# A nanobody on the strand and helices of an IstB-like protein

The surface covered here belongs to an IstB-like ATP binding protein from Actinomycetes, and the sequence shown may be a single domain of it. The surface comprises a short strand, the helices beside it and their connecting loops, with a mixture of greasy and charged side chains. Every structure and every effect on binding described below comes from computation, not experiment.

Target: MPNGKTFGSWKSELSSIPQATQNALGTLEWVSRRENCVISGPSGTGKRHFIEALCHQAIDADLRVSWFTLETLAATFGRAHVDGSVAWTIAKICRSDIIVVDDIGLLPVGHETAEAFYRLVDAAYERRSLAVTSNIHPSGFDTIMPKTMATATVDRLMRHAHMVETSG

Starting nanobody: QVQLVETGGGLVQAGGSLRLSCAASGNIFFINTMGWFRQAPGKQRELVAAIAIIGKTKYADSVKGRFTISRDNTKGSVYLQMNSLKPEDTAVYYCAAGPFGLRRRNFEYWGRGTQVTVSS

Co-folded model of the target and the binder:
Amino acid sequence: MPNGKTFGSWKSELSSIPQATQNALGTLEWVSRRENCVISGPSGTGKRHFIEALCHQAIDADLRVSWFTLETLAATFGRAHVDGSVAWTIAKICRSDIIVVDDIGLLPVGHETAEAFYRLVDAAYERRSLAVTSNIHPSGFDTIMPKTMATATVDRLMRHAHMVETSG
Amino acid sequence: QVQLVETGGGLVQAGGSLRLSCAASGNIFFINTMGWFRQAPGKQRELVAAIAIIGKTKYADSVKGRFTISRDNTKGSVYLQMNSLKPEDTAVYYCAAGPFGLRRRNFEYWGRGTQVTVSS
Repeated sequence: MPNGKTFGSWKSELSSIPQATQNALGTLEWVSRRENCVISGPSGTGKRHFIEALCHQAIDADLRVSWFTLETLAATFGRAHVDGSVAWTIAKICRSDIIVVDDIGLLPVGHETAEAFYRLVDAAYERRSLAVTSNIHPSGFDTIMPKTMATATVDRLMRHAHMVETSG
Repeated sequence: QVQLVETGGGLVQAGGSLRLSCAASGNIFFINTMGWFRQAPGKQRELVAAIAIIGKTKYADSVKGRFTISRDNTKGSVYLQMNSLKPEDTAVYYCAAGPFGLRRRNFEYWGRGTQVTVSS
């Protein structure tokens, strides 16, 4: 969950993210081009702080921001599946300018969670920007979800993405 | 579907304090913005305070320094601490929530409201 981090509290010189990358992503031009931002690296390397800071700037620019983890995304789609409202739920999320999926974890996820993530990535592809934080590189997503879904998800997610790796 | 239930309203003397609480139920993980609006008799409903899921806040000028908004993202709850209350703060206070940013147009779900009355 977000905890209120901004660029005002961001220490760019202590980050492993190159300064030019920080500056480019901070312009939010990638959002207007419907590109994605994918940040991977170990826990505690500033991934969430950086994405929160970008979202603060996005809200200041009157952009629409939605925030999910894989768990809350799965819960959202699980309710929508029971209600028969999955398409409506996807359409509503895709009214956002930036959709955050935070905390893609080290643990395998169930089929329904993997499907929810895939469906969101597919729906947003070339239409909206995703901002994703992950403890593992996207090439390793097949270790936490079924391989066919992992491959399809990564293909769409990374096609128009700014890939950022952090280190401690 | 999201339902919002306010608690904590009541009668208080000028200079006093109240704490409003609002609990969201239903598909609460879709909620990215929560806030409080108020409506006095014969007046338009106005924003009091709003808070985004990332912690960014917005306050009406009339309540800055006296009111504090906070939220618990895991519970889907929002709170309004109201200090140094004035008779002009008397209104029905509505909890509101939405999927996006802090502007009024982004609030899609509304509670029934709770009465706050500040006596002189």

Numbering runs sequentially along each chain and follows no antibody scheme. Each step makes one or more swaps in the current lead, initially the starting nanobody, and only an improvement replaces that lead.

## The helical rim and the loop before the strand

Step 1. F29G yields a binder predicted to grip the target about as firmly as the current lead. In CDR1, F29 rests against target T72 and A75, whereas glycine only grazes target F68. Losing a whole ring at no clear cost suggests that this contact contributes little. F29 stays.

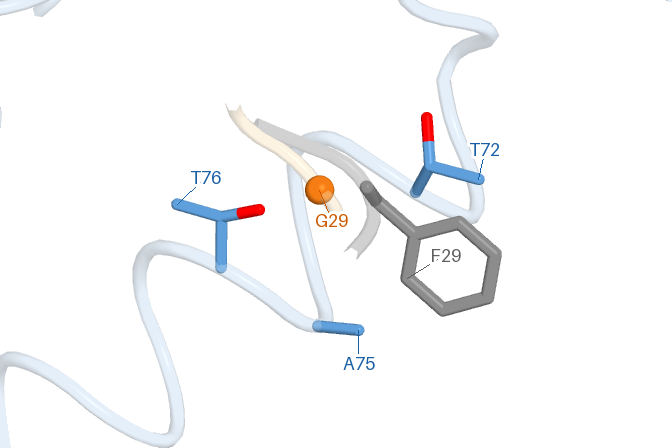
F29G beside target T72, A75 and T76, with the old side chain gray, the new one orange and target residues blue, as in all close-ups. Here and below, any dashes link polar atoms that lie close in one sampled model; the text follows the consensus of the predictions, so the two can differ.

Step 2. Against the current lead, the R105I variant loses on predicted affinity. R105, in CDR3, forms a salt bridge with target D62, though it also lies near the like charge of target R64. Isoleucine cannot pair with an acid, which may explain the loss, but the variant has no reliable placement in which to check. It is dropped.

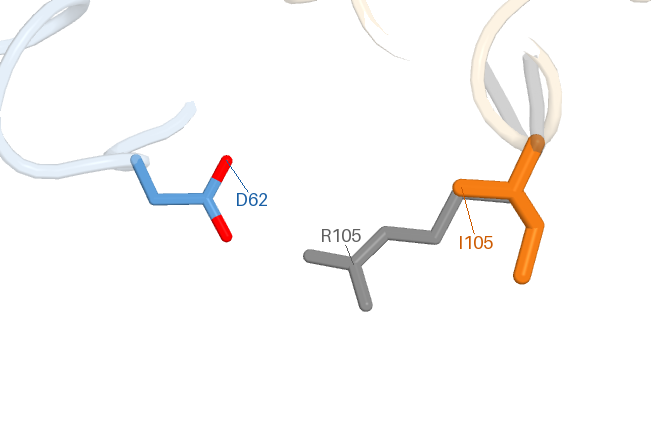
R105I with target D62.

## The strand and its flanks

Step 3. With N32R in place, the binder is predicted to fall far short of the current lead. N32, in CDR1, lies against target S66 and hydrogen-bonds to the backbone of target W67. The variant cannot be positioned with confidence. Arginine is plausibly too long for a site where a compact amide meets the main chain, and N32 remains.

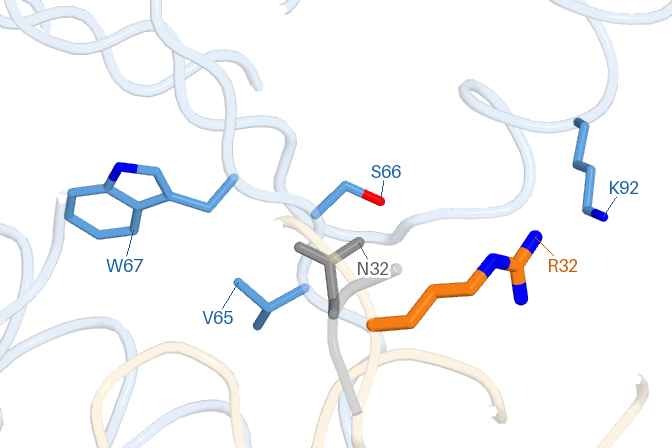
N32R laid onto the earlier design's pose, with target V65, S66, W67 and K92.

Step 4 tries F100R, and computed binding deteriorates sharply. The ring of F100, in CDR3, sits among target R64, R95 and S96, where it can cover the hydrocarbon stems of the arginines. Another positive charge would probably be repelled here, although the variant's pose is too uncertain to show it. The lead is unchanged.

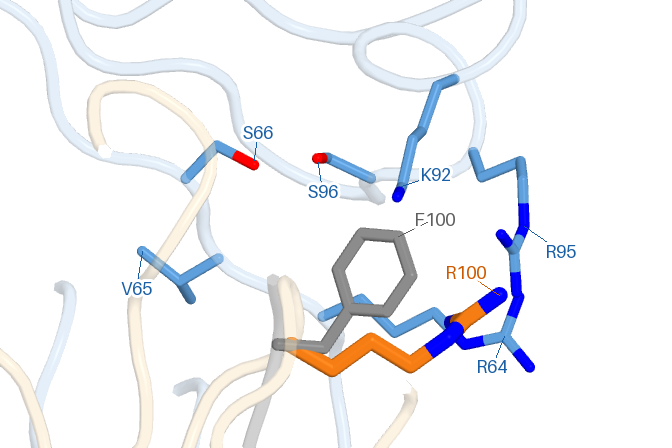
F100R laid onto the earlier design's pose, with target R64, V65, S66, K92, R95 and S96.

Step 5. I54S+P99S yields a binder expected to hold the target far less firmly. I54, in CDR2, nestles among target P2, C55, H56, I59 and W67, and its backbone hydrogen-bonds to target G4 and H56. P99, in CDR3, leans on target K92. The serines remove nonpolar surface and may loosen CDR3, but no dependable pose emerges and the blame cannot be divided. Neither is kept.

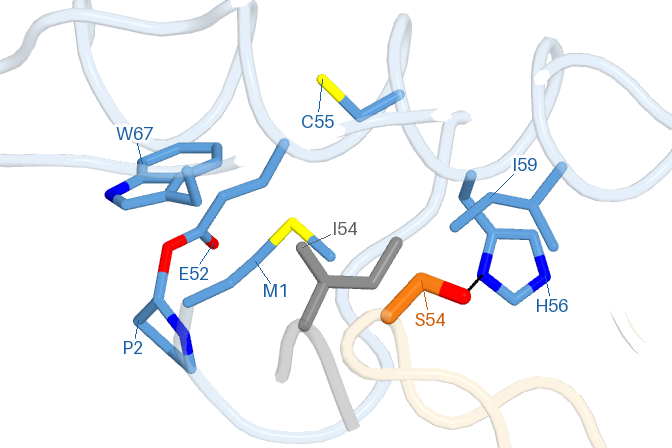
I54S with target M1, P2, E52, C55, H56, I59 and W67.

Step 6. Against the current lead, L102W+Y109L loses heavily on modelled affinity. Both positions are in CDR3, where L102 touches target I59 and Y109 hydrogen-bonds to target K92. Tryptophan may be too bulky, and leucine has no hydroxyl to offer. With the variant's placement unresolved, either could be responsible, and both are discarded.

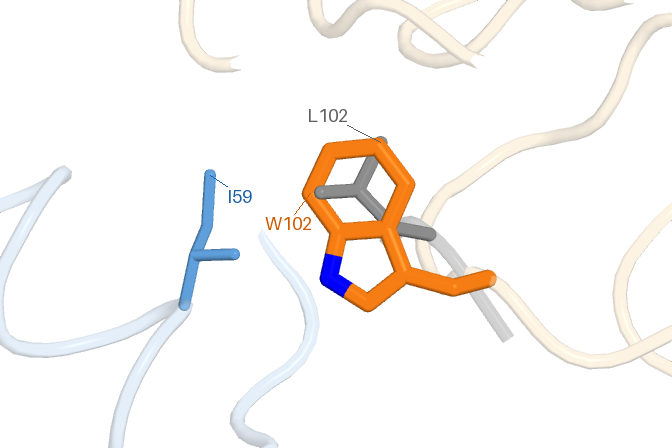
L102W laid onto the earlier design's pose, with target I59.

Step 7. With N106D in place, the binder is predicted to outbind the current lead. In CDR3, N106 only brushes target R64, while the similarly sized aspartate forms a salt bridge with it. That pairing likely outweighs the loss of the backbone bond from I54 to target G4 and the bridge from R105 to target D62, so the latter bridge appears dispensable in this setting. N106D is carried forward.

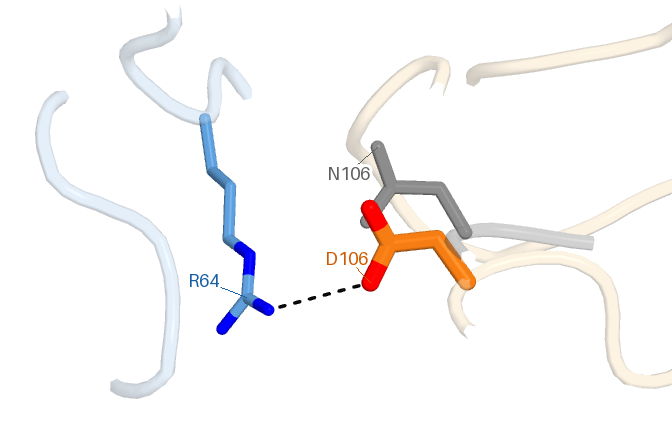
N106D with target R64.

## Around target W67 and I59

Step 8 introduces I53L, and predicted binding weakens. I53, in CDR2, touches target P2 and W67, but leucine keeps only W67. Binder R103 also loses its salt bridge with target D62 and lies near the positive R64. Since the two isomers are similarly greasy, shape seems to matter. I53 stays.

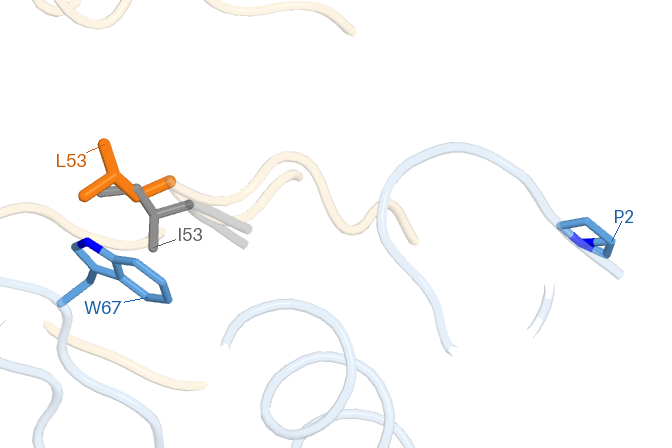
I53L with target P2 and W67.

Step 9. I53F+I54K yields a binder with a far weaker predicted grip. In the lead, these CDR2 isoleucines both meet target P2 and W67, and I54 also reaches C55, H56 and I59. The variant has no trustworthy pose. A ring could crowd the patch and a lysine could bury a charge in it, but this step cannot separate the two. Both are dropped.

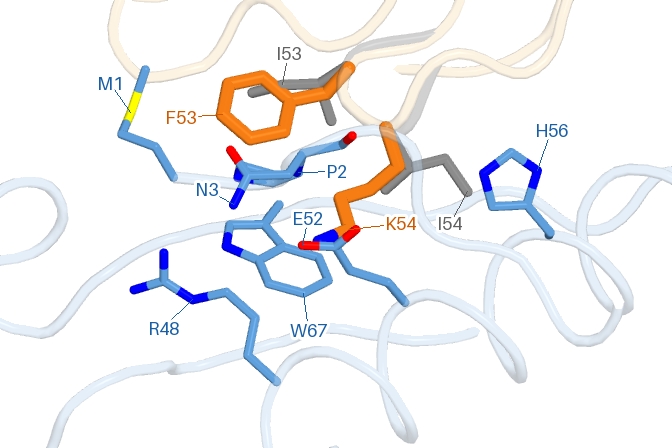
I53F+I54K laid onto the earlier design's pose, with target M1, P2, N3, R48, E52, H56 and W67.

Step 10. Against the current lead, the A52F variant wins on computed affinity. A52, in CDR2, scarcely reaches target I59, whereas phenylalanine lies against both I59 and V65, apparently filling vacant nonpolar space. Binder I54 trades target C55 and I59 for E52, and F100 gains contact with target V65. A52F joins the lead.

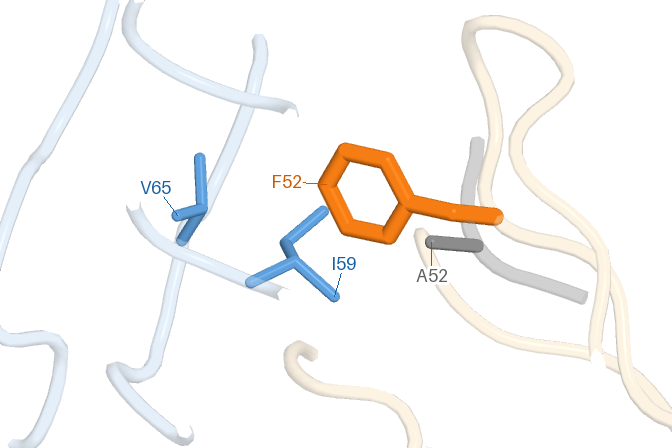
A52F with target I59 and V65.

## Target R79 and the helix beside the strand

Step 11. With N27Y in place, the binder is expected to underperform the current lead by a wide margin. N27, in CDR1, now touches target T76 and R79 and hydrogen-bonds to the T76 backbone. Tyrosine retains only R79. Farther away, F100 gains target K92, but F52 and F100 lose target V65 and L102 loses target I59. The larger residue seems to disturb the seating of the whole binder, and N27 is retained.

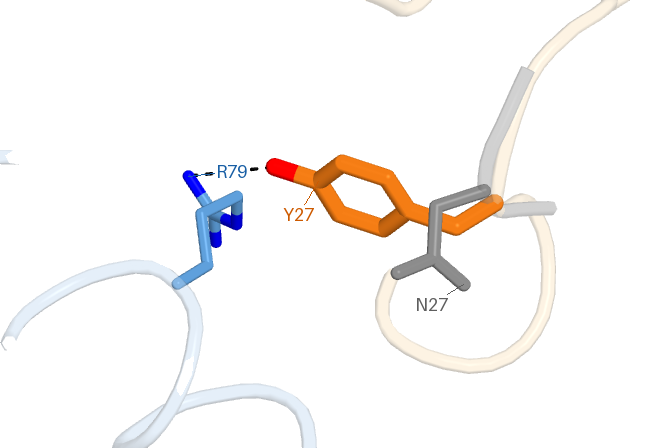
N27Y with target R79, the old binder laid onto the new pose.

Step 12 tests I54A, and modelled binding declines. In CDR2, I54 contacts target E52, H56 and W67, and alanine no longer reaches H56. Here the position changes alone, and the result suggests that it needs nonpolar bulk, consistent with the earlier paired serine and lysine swaps. I54 stays.

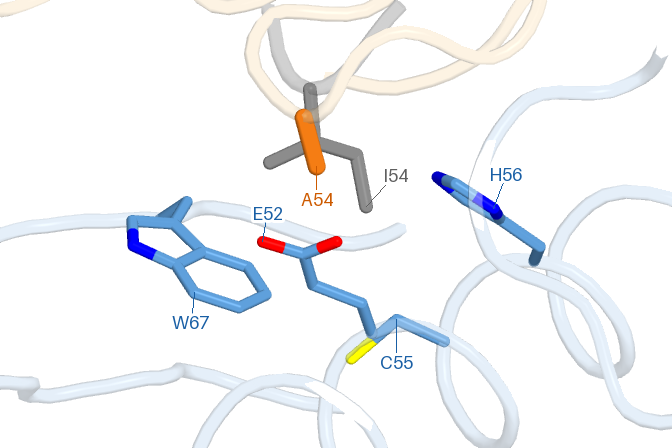
I54A with target E52, C55, H56 and W67.

Step 13. L102F yields a binder predicted to grip more firmly than the current lead. Both side chains at this CDR3 position rest on target I59. D106 gains packing against target R64, while F29, N32 and F100 lose touch with target T72, S66 and V65, respectively. The ring may cover I59 better, but the contacts do not clearly explain the gain. L102F is adopted.

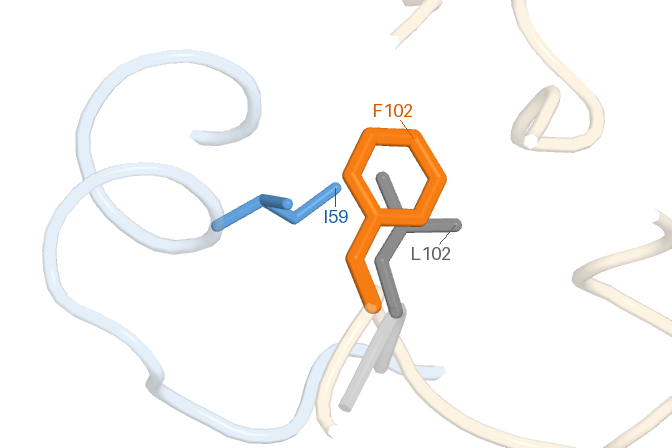
L102F with target I59.

Step 14. Against the current lead, G101A loses on predicted affinity. G101, in CDR3, skims target I59 and V65, and alanine makes fuller contact with I59. R103 gains a salt bridge and a hydrogen bond with target D62, but R105 nears the like charge of target R64 and F30 loses target W88. The loop may need glycine's small size or backbone freedom more than the added contacts. G101 remains.

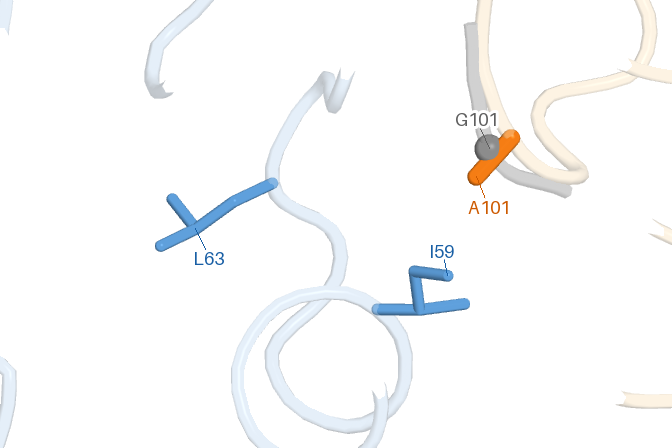
G101A with target I59 and L63.

## Around target K92

Step 15. With T33S+F100Y in place, the binder is computed to outbind the current lead. Position 33, in CDR1, has no lasting target contact either way. In CDR3, Y100 keeps the phenylalanine's contacts with target R64 and S96, gives up R95 and hydrogen-bonds to the backbone of target K92. Binder N27 also gains a hydrogen bond to target R79. The new hydroxyl is an attractive explanation, but neither swap is tested alone. Both are carried forward.

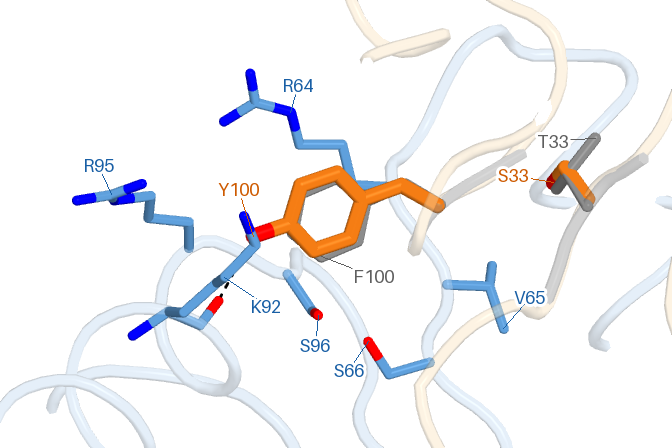
T33S+F100Y with target R64, V65, S66, K92, R95 and S96.

Step 16 makes the swap F30N, and predicted binding holds about steady. F30, in CDR1, lies against target F68, K92 and I93. Asparagine instead hydrogen-bonds to target T76, while Y100 regains target R95. These gains may offset the lost packing, and the lead keeps F30.

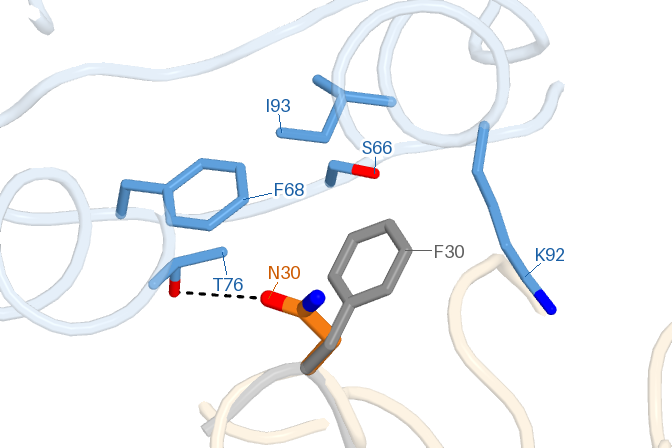
F30N with target S66, F68, T76, K92 and I93.

## The assembled interface

The best design is the lead from step 15, carrying T33S+A52F+F100Y+L102F+N106D. It is predicted to bind far better than the starting nanobody, and its interface is modelled with confidence.

Final nanobody: QVQLVETGGGLVQAGGSLRLSCAASGNIFFINSMGWFRQAPGKQRELVAAIFIIGKTKYADSVKGRFTISRDNTKGSVYLQMNSLKPEDTAVYYCAAGPYGFRRRDFEYWGRGTQVTVSS

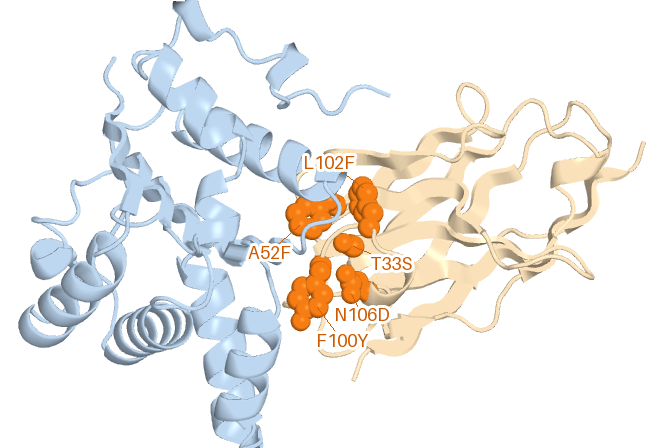
The final complex, with the target pale blue, the binder pale orange and the side chains that differ from the start as orange spheres.

## What this target wants

The predictions favor nonpolar cover over target H56, I59, V65 and W67, supplied by phenylalanines at binder positions 52 and 102 and isoleucines at 53 and 54. They also favor compact polar residues in CDR1, with N32 bonding to the backbone of target W67 and N27 meeting target R79. The rings at binder positions 29 and 30 appear individually replaceable.

On the target's basic flank, the models prefer an aromatic residue at binder position 100, where tyrosine, tested only with S33, reaches the K92 backbone. They also favor an acid at 106 opposite target R64. Salt bridges from binder E108 to target K92 and binder K56 to target D60 are present in both the starting and final models, though neither is tested.

The predictions argue against arginine at binder positions 32 and 100, tyrosine at 27, leucine at 53, alanine at 54 or 101, and isoleucine in place of R105. Across this surface they reward matched shape and charge, and an added contact does not by itself make a better design.